Side-chain swaps in a nanobody designed against a RelE/ParE family toxin

The starting design was a 122-residue nanobody modelled against a bacterial RelE/ParE family toxin from a type II toxin-antitoxin system. It lay along a target helix, using both its framework and its three variable loops, CDR1, CDR2 and CDR3. All structures and binding effects described here were computed, and none was measured experimentally.

Target sequence: MSNLPPTLTVKFFRTESGNEPVREWLIDLPRDDRKAVGTDIKTVQFGWPIGMPVVRKMEPDLWEVRIDLKEKIARVLFTVEARTMVLLHGFIKKSEKTPASDLETARQRKAALKRKR

Starting nanobody: QVQLVESGGGLVQAGGSLRLSCAASGRTSSIDKSAWFRRAPGKEREFVAAINYSGGRLVYTDSVKGRFTISRDHAKNTVSLQMNSLRPEDTAVYYCAAIVYGDDDDLLYVSWGQGTRVTVSA

A model of the two together, with the target as the first chain:
């Protein structure tokens, strides 16, 4: 009765070999960290479009979910196609700025996703 | 498994205050985060505020910072949203949400209340 549909469907980016890097990254996190990341992704899924402090827009068609964990900071980079939130890259950081290498990883995966269309 | 009931909505003049409450029942120990969302007429649902289980992490959308306060009462299984300095732009149906998952670390679902209407007149 009280279940509203999500604004977005969530999918994991899948490499050509069939791996899902964000799913694997989540599995390797400690349980409480995995839960925190998952619930913040849920917030975006149901509240999209959503901005700071939950989501930062990095560049066109690329956004970052900002997750505060116990003693560390997590980020999940994603793109939105139609009504699908595609999770591209997850990482742990120690500074406010997203490292150039993590941003580049997400860009490459976004480009690969567009080629598959 | 988790039922949510909002209360506290109504009509208020700009500059006024309202306190929304969200009573949870059922498997309330499974709630990881609680949140408030709102939907204004003709607009998409918008995130307002969230609070984690322990109450130590509070998040607000920029447009409500300094005016709205989310809080949790574990004894009553309630989450509240104190809304001060209300503006006509705050007019919306406000929804309480709980993000609920089981012991196996799967995200199971989001449980929603029915919504409570807030109207802020000029």
């Amino acid at each position: 009765m009280s279940n509203l549909p999500p604004t977005l469907t969530v999918k994991f980016f899948r490499t050509e070999s069939g791996n899902e890097p964000v799913r694997e990254w989540l599995i390797d996190l400690p349980r409480d960290d995995r839960k925190a990341v998952g619930t913040d992704i849920k917030t975006v899924q149901f509240g999209w479009p959503i901005g700071m402090p939950v989501v930062r827009k990095m560049e066109p068609d690329l956004w970052e979910v900002r997750i505060d964990l116990k003693e560390k900071i997590a980020r999940v980079l994603f793109t939105v196609e139609a009504r699908t939130m595609v999770l591209l890259h997850g990482f742990i950081k120690k500074s406010e700025k997203t490292p150039a290498s993590d941003l580049e990883t997400a860009r490459q995966r976004k480009a690969a996703l567009k080629r598959k269309r | 498994q988790v039922q949510l009931v909002e209360s506290g909505g109504g009509l208020v003049q700009a500059g006024g205050s309202l306190r929304l409450s969200c009573a949870a029942s059922g498997r309330t120990s499974s709630i990881d985060k609680s949140a408030w969302f709102r939907r204004a007429p003709g607009k998409e649902r918008e995130f307002v505020a969230a609070i984690n289980y322990s109450g130590g992490r509070l998040v607000y959308t920029d447009s409500v910072k300094g005016r709205f306060t989310i809080s949790r009462d574990h004894a009553k299984n309630t989450v509240s949203l104190q809304m001060n300095s209300l503006r006509p732009e705050d007019t919306a149906v406000y929804y309480c949400a709980a993000i609920v998952y089981g012991d196996d670390d799967d995200l199971l679902y989001v449980s929603w209340g029915q919504g409570t209407r807030v109207t802020v007149s000029a």

Residues are numbered sequentially along each chain, without an antibody numbering scheme. The binder's Asp32, Lys33, Ile99, Tyr101 and Asp105 covered the helix from target Arg31 to Lys42. Further along, binder Phe37, Val110 and Trp112 gathered around target Phe46, while binder Phe47 rested on target Thr43 and Ile50. CDR2 reached target Pro53 and Asp68. Each variant was made from, and compared with, the best design so far, called the template.

The Ile99Asp swap changed a CDR3 residue that lay against target Thr39 and Lys42. Predicted affinity decreased. The variant could not be placed reliably on the target, so its contacts were unknown. Aspartate probably paid a price for losing water in a sheltered spot, which even a nearby lysine may not repay.

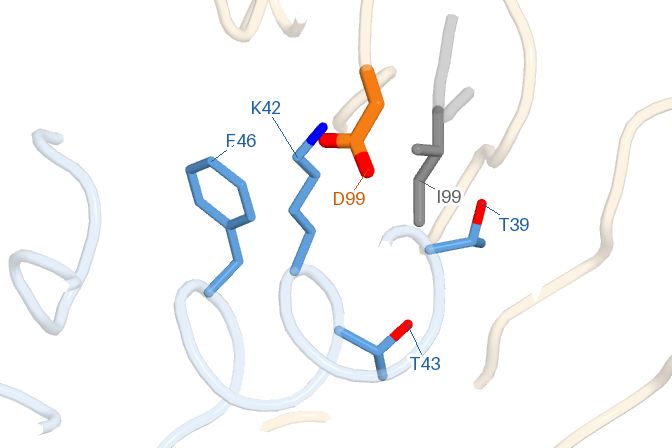
Ile99Asp is shown with target Thr39, Lys42, Thr43 and Phe46, with the old side chain gray, the new one orange and target residues blue. These views use one predicted model apiece and draw its polar contacts as dashes; the description keeps to bonds found in a majority of the models.

Asp103Ile replaced a CDR3 aspartate that had no lasting contact with the target. Predicted binding stayed about the same. Isoleucine found no partner either, although binder Gln3 now touched target Met1. A hydrophobic side chain presumably offers little without a surface to cover.

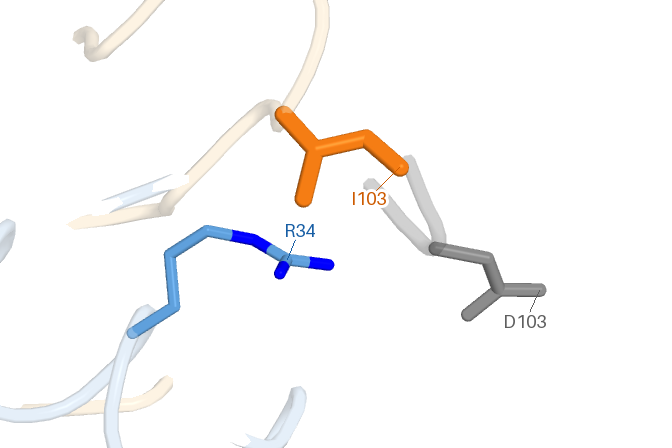
Asp103Ile is shown near target Arg34, with the old binder laid onto the new pose.

In CDR2, Arg57Phe put an aromatic ring in place of an arginine that leaned on target Asp68. The swap was expected to leave affinity essentially unchanged. The ring met target Val54 instead. Binder Ile99 and Leu108 picked up target Thr43 and Thr39, respectively, while binder Asp105 stopped packing against target Arg31. These gains and losses may have cancelled.

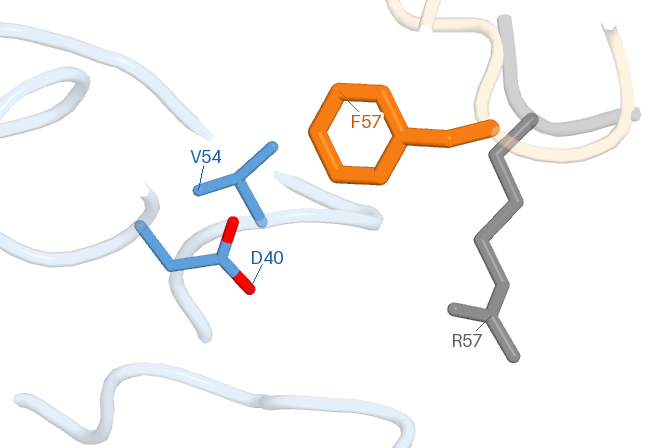
Arg57Phe appears with target Asp40 and Val54, with the old binder superimposed on the new pose.

Val110Tyr altered the CDR3 valine that sat against target Phe46. This was predicted to impair binding, and no dependable pose emerged. Aromatic rings often pair well, but binder Phe37 and Trp112 already flanked that phenylalanine, and there was probably too little room for another ring.

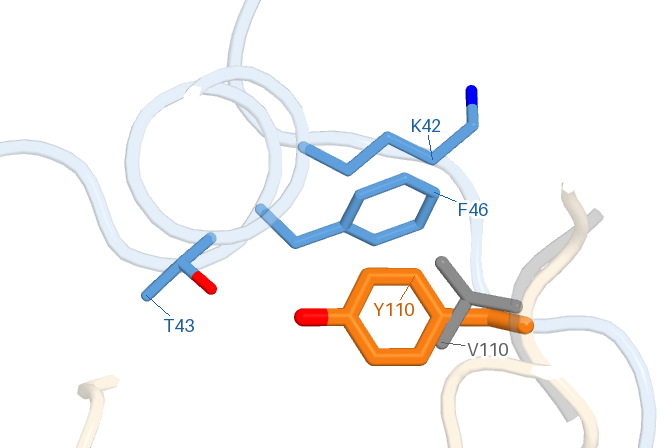
Val110Tyr is shown beside target Lys42, Thr43 and Phe46.

Ile99Gln exchanged the isoleucine on target Thr39 and Lys42 for a neutral amide. Predicted binding was weaker, and the binder's placement was uncertain. Since both glutamine and aspartate fared poorly, negative charge alone was an unlikely explanation. The position seemed to need a nonpolar surface.

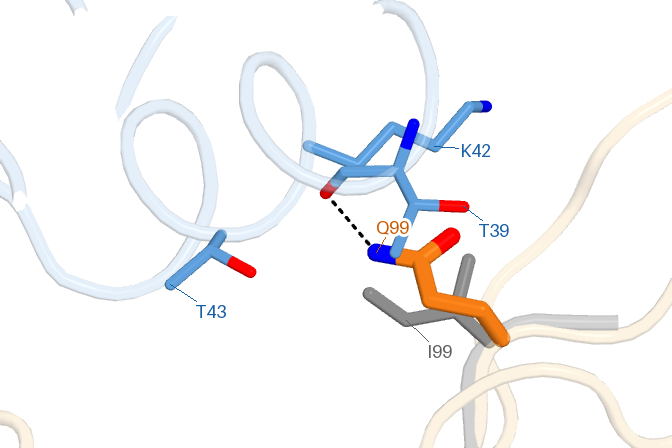
Ile99Gln is drawn with target Thr39, Lys42 and Thr43.

Asp105Asn neutralized a CDR3 residue that touched target Arg31 and formed salt bridges with target Arg31, Arg34 and Lys35. Predicted affinity hardly moved. Asparagine kept none of those contacts, while binder Gln114 gained one with target Met1. Exposed salt bridges compete with water, so these may have contributed less than their appearance suggested.

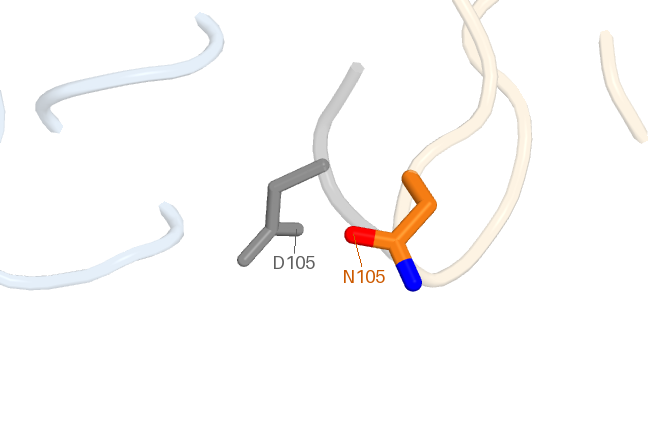
Asp105Asn is shown with the old binder laid onto the new pose and no target residue near enough to draw.

In CDR1, Lys33Asp reversed the charge of a residue that rested on target Thr39 and made a salt bridge with target Asp40. The swap was expected to reduce affinity. No trustworthy pose was available to inspect, but the likely cause was that an attraction to target Asp40 had become a repulsion between two carboxylates.

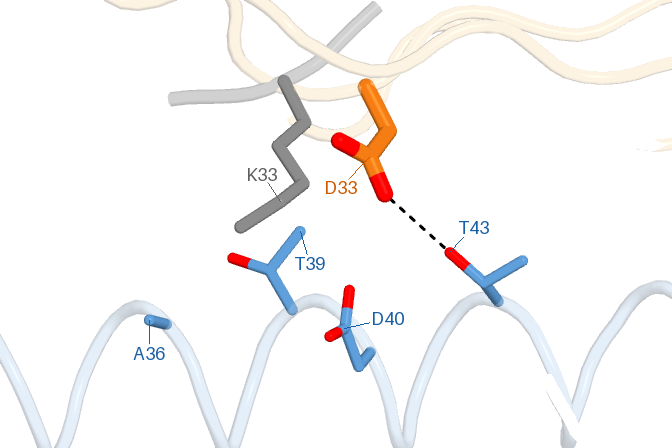
Lys33Asp appears among target Ala36, Thr39, Asp40 and Thr43.

Ser111Gly removed a CDR3 side chain with no regular target partner. The binding prediction was much as before, and glycine made no steady contact either. Although its neighbors Val110 and Trp112 both met target Phe46, the serine apparently contributed little.

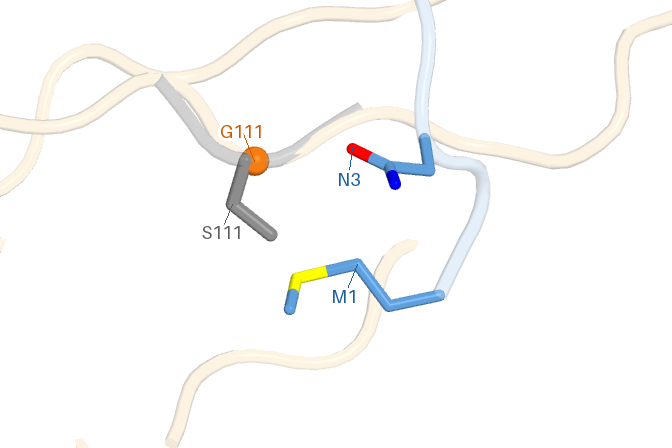
Ser111Gly is shown near target Met1 and Asn3.

Leu107Phe enlarged another CDR3 residue that lacked a consistent contact. No appreciable change in affinity was predicted. The ring also failed to settle on the target, so its extra surface probably went unused.

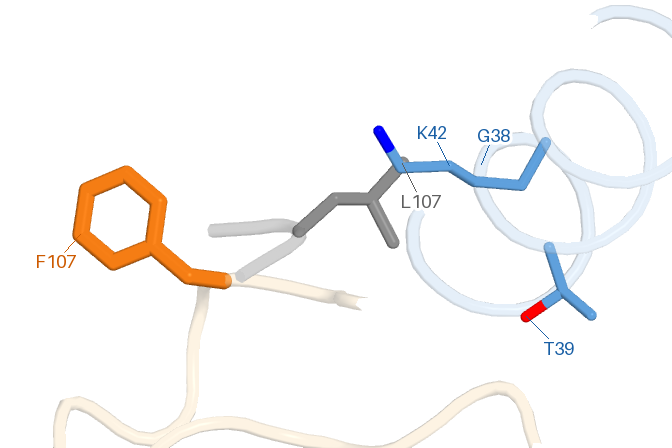
Leu107Phe is drawn with target Gly38, Thr39 and Lys42.

Arg57Tyr replaced the arginine on target Asp68 with a ring bearing a hydroxyl. Predicted binding remained comparable to the template's. Tyrosine only grazed target Asp40 and Val54, while binder Ile99 gained target Thr43 and binder Leu108 gained target Thr39. As with phenylalanine, losing the positive charge here seemed to matter little.

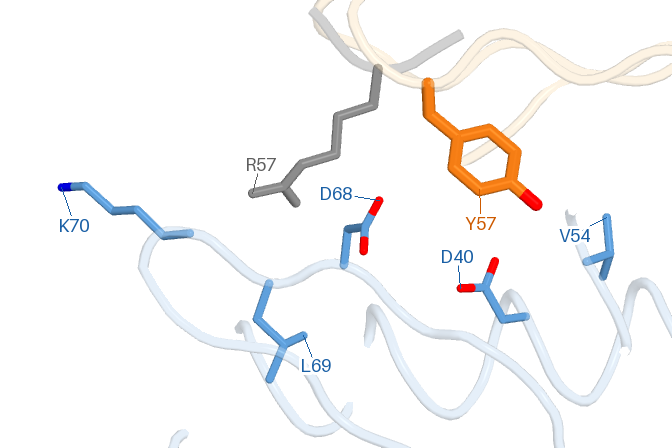
Arg57Tyr is shown with target Asp40, Val54, Asp68, Leu69 and Lys70.

Val110Arg put a long, charged side chain where valine had met target Phe46. It was predicted to diminish binding. The modelled complex was too uncertain to yield contacts. Tyrosine and arginine are both larger and more polar than valine, which suggested that this site suited a compact hydrophobic residue.

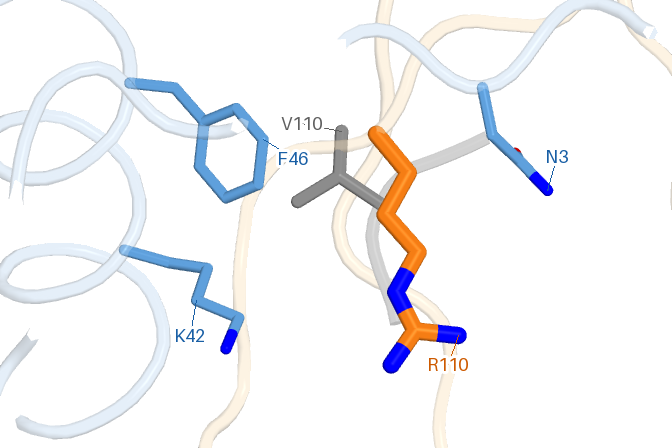
Val110Arg appears near target Asn3, Lys42 and Phe46, with the variant laid onto the earlier design's pose.

Arg57Asn shortened the side chain that reached target Asp68. Predicted affinity held roughly level, with asparagine merely brushing that aspartate. Two aromatics and a small amide had now been tolerated, implying that the interface depended little on this position. The starting design was still the template.

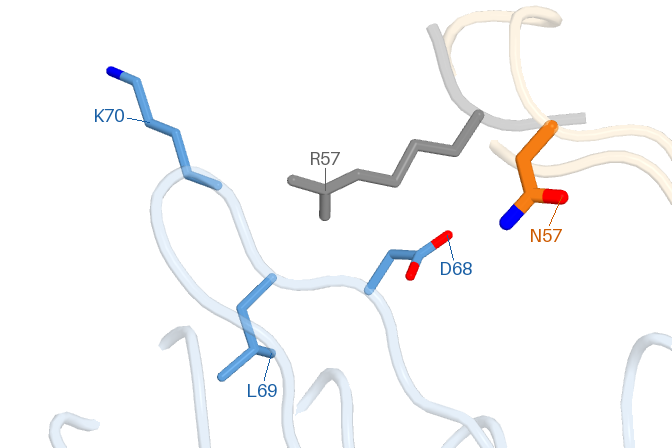
Arg57Asn is shown beside target Asp68, Leu69 and Lys70.

Gly55Arg added a side chain in CDR2 where glycine had made no steady contact. Predicted affinity increased, and the variant became the template. The arginine lay against target Ala36, formed a salt bridge with target Asp40 and hydrogen-bonded to the backbone of target Asp68. Its length probably let it span an unused gap, and its charged tip could engage both the helix and a neighboring strand.

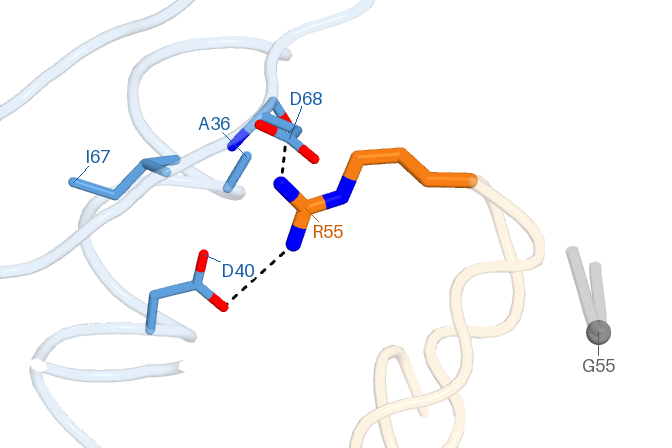
Gly55Arg is shown with target Ala36, Asp40, Ile67 and Asp68, with the old binder overlaid on the new pose.

Ile99Phe introduced a ring at the position touching target Thr39 and Lys42. The swap was predicted to improve binding and was carried forward with Arg55. Phenylalanine kept both contacts and extended to target Thr43, while binder Trp112 gained target Ser2. Unlike aspartate and glutamine, it preserved the nonpolar character of the position. Its broader face likely covered more of the threonine methyl groups and the lysine's hydrocarbon stem, which can form a greasy patch even though the residues are classed as polar.

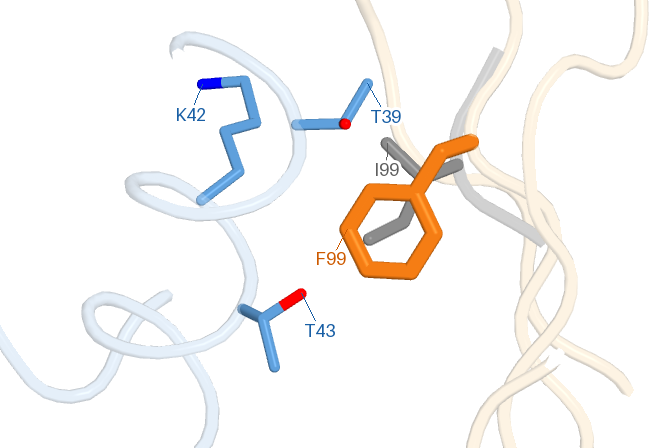
Ile99Phe is drawn with target Thr39, Lys42 and Thr43.

Lys33Gln took the charge off a lysine that, in this template, touched target Thr39, paired with target Asp40 and hydrogen-bonded to target Thr43. Predicted binding was stronger, making this the new template. Glutamine gave up the salt bridge but retained both threonine contacts. Binder Asp32 now lay against target Lys35 and formed a salt bridge with it, and binder Tyr101 hydrogen-bonded to target Thr39. With binder Arg55 already serving target Asp40, a neutral donor may have eased the crowding of positive charges without the repulsion expected of aspartate. Glutamine was not tested without Arg55, so that dependence remained an inference.

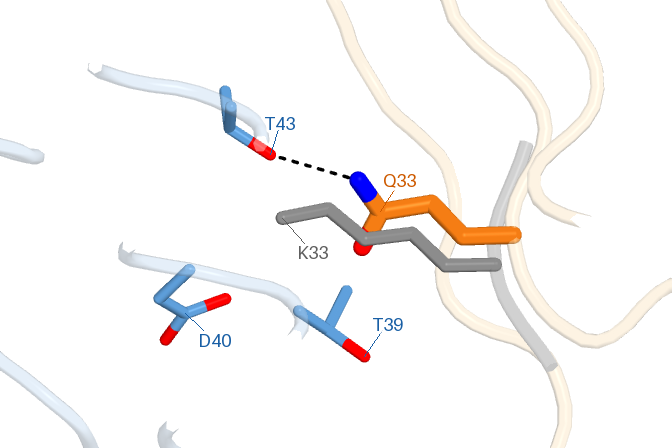
Lys33Gln appears beside target Thr39, Asp40 and Thr43.

Asp32Thr changed the binder's CDR1 aspartate, which packed and paired with target Lys35. Predicted affinity decreased, so the aspartate stayed. Threonine hydrogen-bonded to target Thr39 in place of the lysine contacts. Among other shifts, binder Tyr101 moved its hydrogen bond from target Thr39 to the backbone of target Lys35, and binder Arg55 and Phe37 lost target Ala36 and Gly47, respectively. The new contacts apparently did not make up for the charge pair and the disturbed packing.

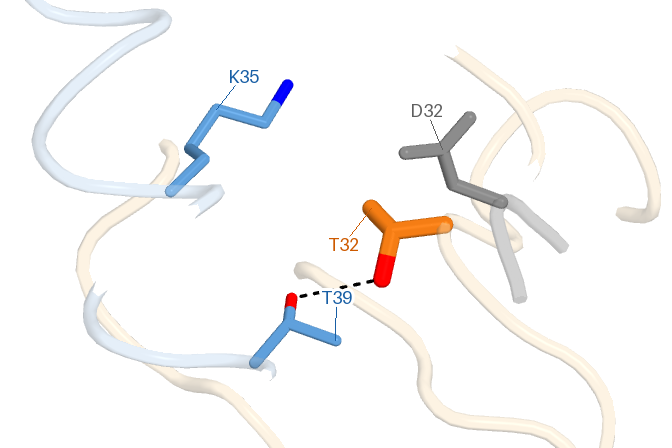
Asp32Thr is shown with target Lys35 and Thr39.

Asn52Gln lengthened a CDR2 amide that only skimmed target Thr39. The swap was expected to have little effect on affinity and was not kept. Glutamine hydrogen-bonded to target Asp40, but binder Arg57 lost the salt bridge it had by then formed with that residue, amid several other rearrangements. One partner for the carboxylate may simply have displaced another.

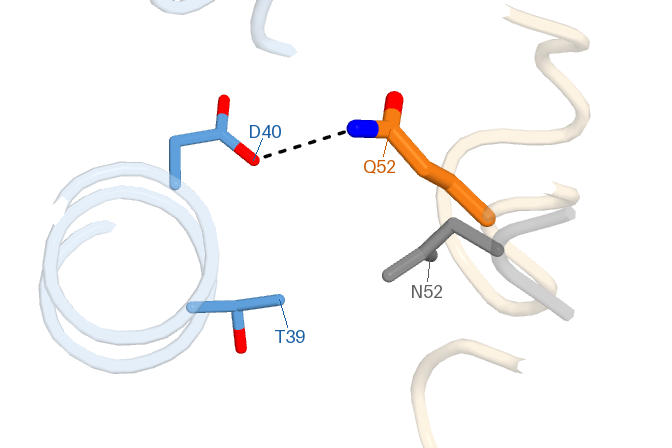
Asn52Gln is drawn near target Thr39 and Asp40.

Arg55Gly restored the starting glycine in place of the arginine that contacted target Ala36, Asp40 and the backbone of Asp68. Predicted binding was far weaker, and the template kept its arginine. Glycine held none of these contacts. Binder Asp32 also traded its salt bridge with target Lys35 for a hydrogen bond to target Thr39, and binder Arg45 lost a hydrogen bond to target Thr7. The loss may have been so large because binder position 33 no longer offered a lysine to pair with target Asp40.

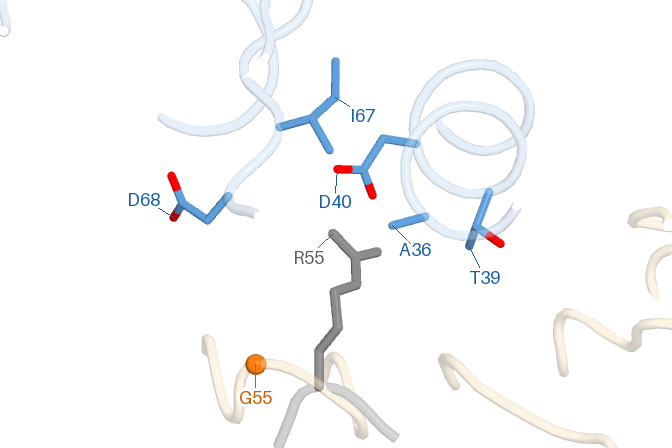
Arg55Gly is shown among target Ala36, Thr39, Asp40, Ile67 and Asp68.

The best design of the series carried Lys33Gln + Gly55Arg + Ile99Phe. Its predicted binding was far stronger than that of the starting nanobody, and its interface was modelled with confidence.

Final nanobody: QVQLVESGGGLVQAGGSLRLSCAASGRTSSIDQSAWFRRAPGKEREFVAAINYSRGRLVYTDSVKGRFTISRDHAKNTVSLQMNSLRPEDTAVYYCAAFVYGDDDDLLYVSWGQGTRVTVSA

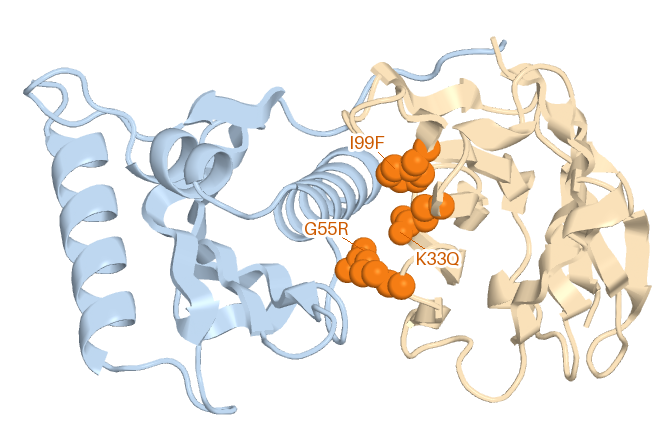
The whole final complex is shown with the target pale blue, the binder pale orange and the side chains that differ from the start as orange spheres.

Overall, the predictions favored a binder that matched the changing chemistry along the target helix. They preferred an aspartate at binder position 32 facing target Lys35, and an arginine at 55 reaching target Asp40 and the backbone of Asp68. With that arginine present, neutral glutamine suited position 33, beside target Thr39 and Thr43. Position 99 called for a broad hydrophobic side chain against target Lys42 and Thr43, and position 110 for a compact one against target Phe46. The binder's framework residues Phe37, Arg45, Phe47, Tyr95 and Trp112 covered the region around target Phe46 and the target's N-terminal segment, though no swap tested them.

The predictions argued against aspartate or glutamine at binder position 99, bulky polar residues at 110, an acid at 33, threonine at 32 and glycine at 55. Positions 52, 57, 103, 105, 107 and 111 tolerated the swaps tried, with little predicted gain or loss.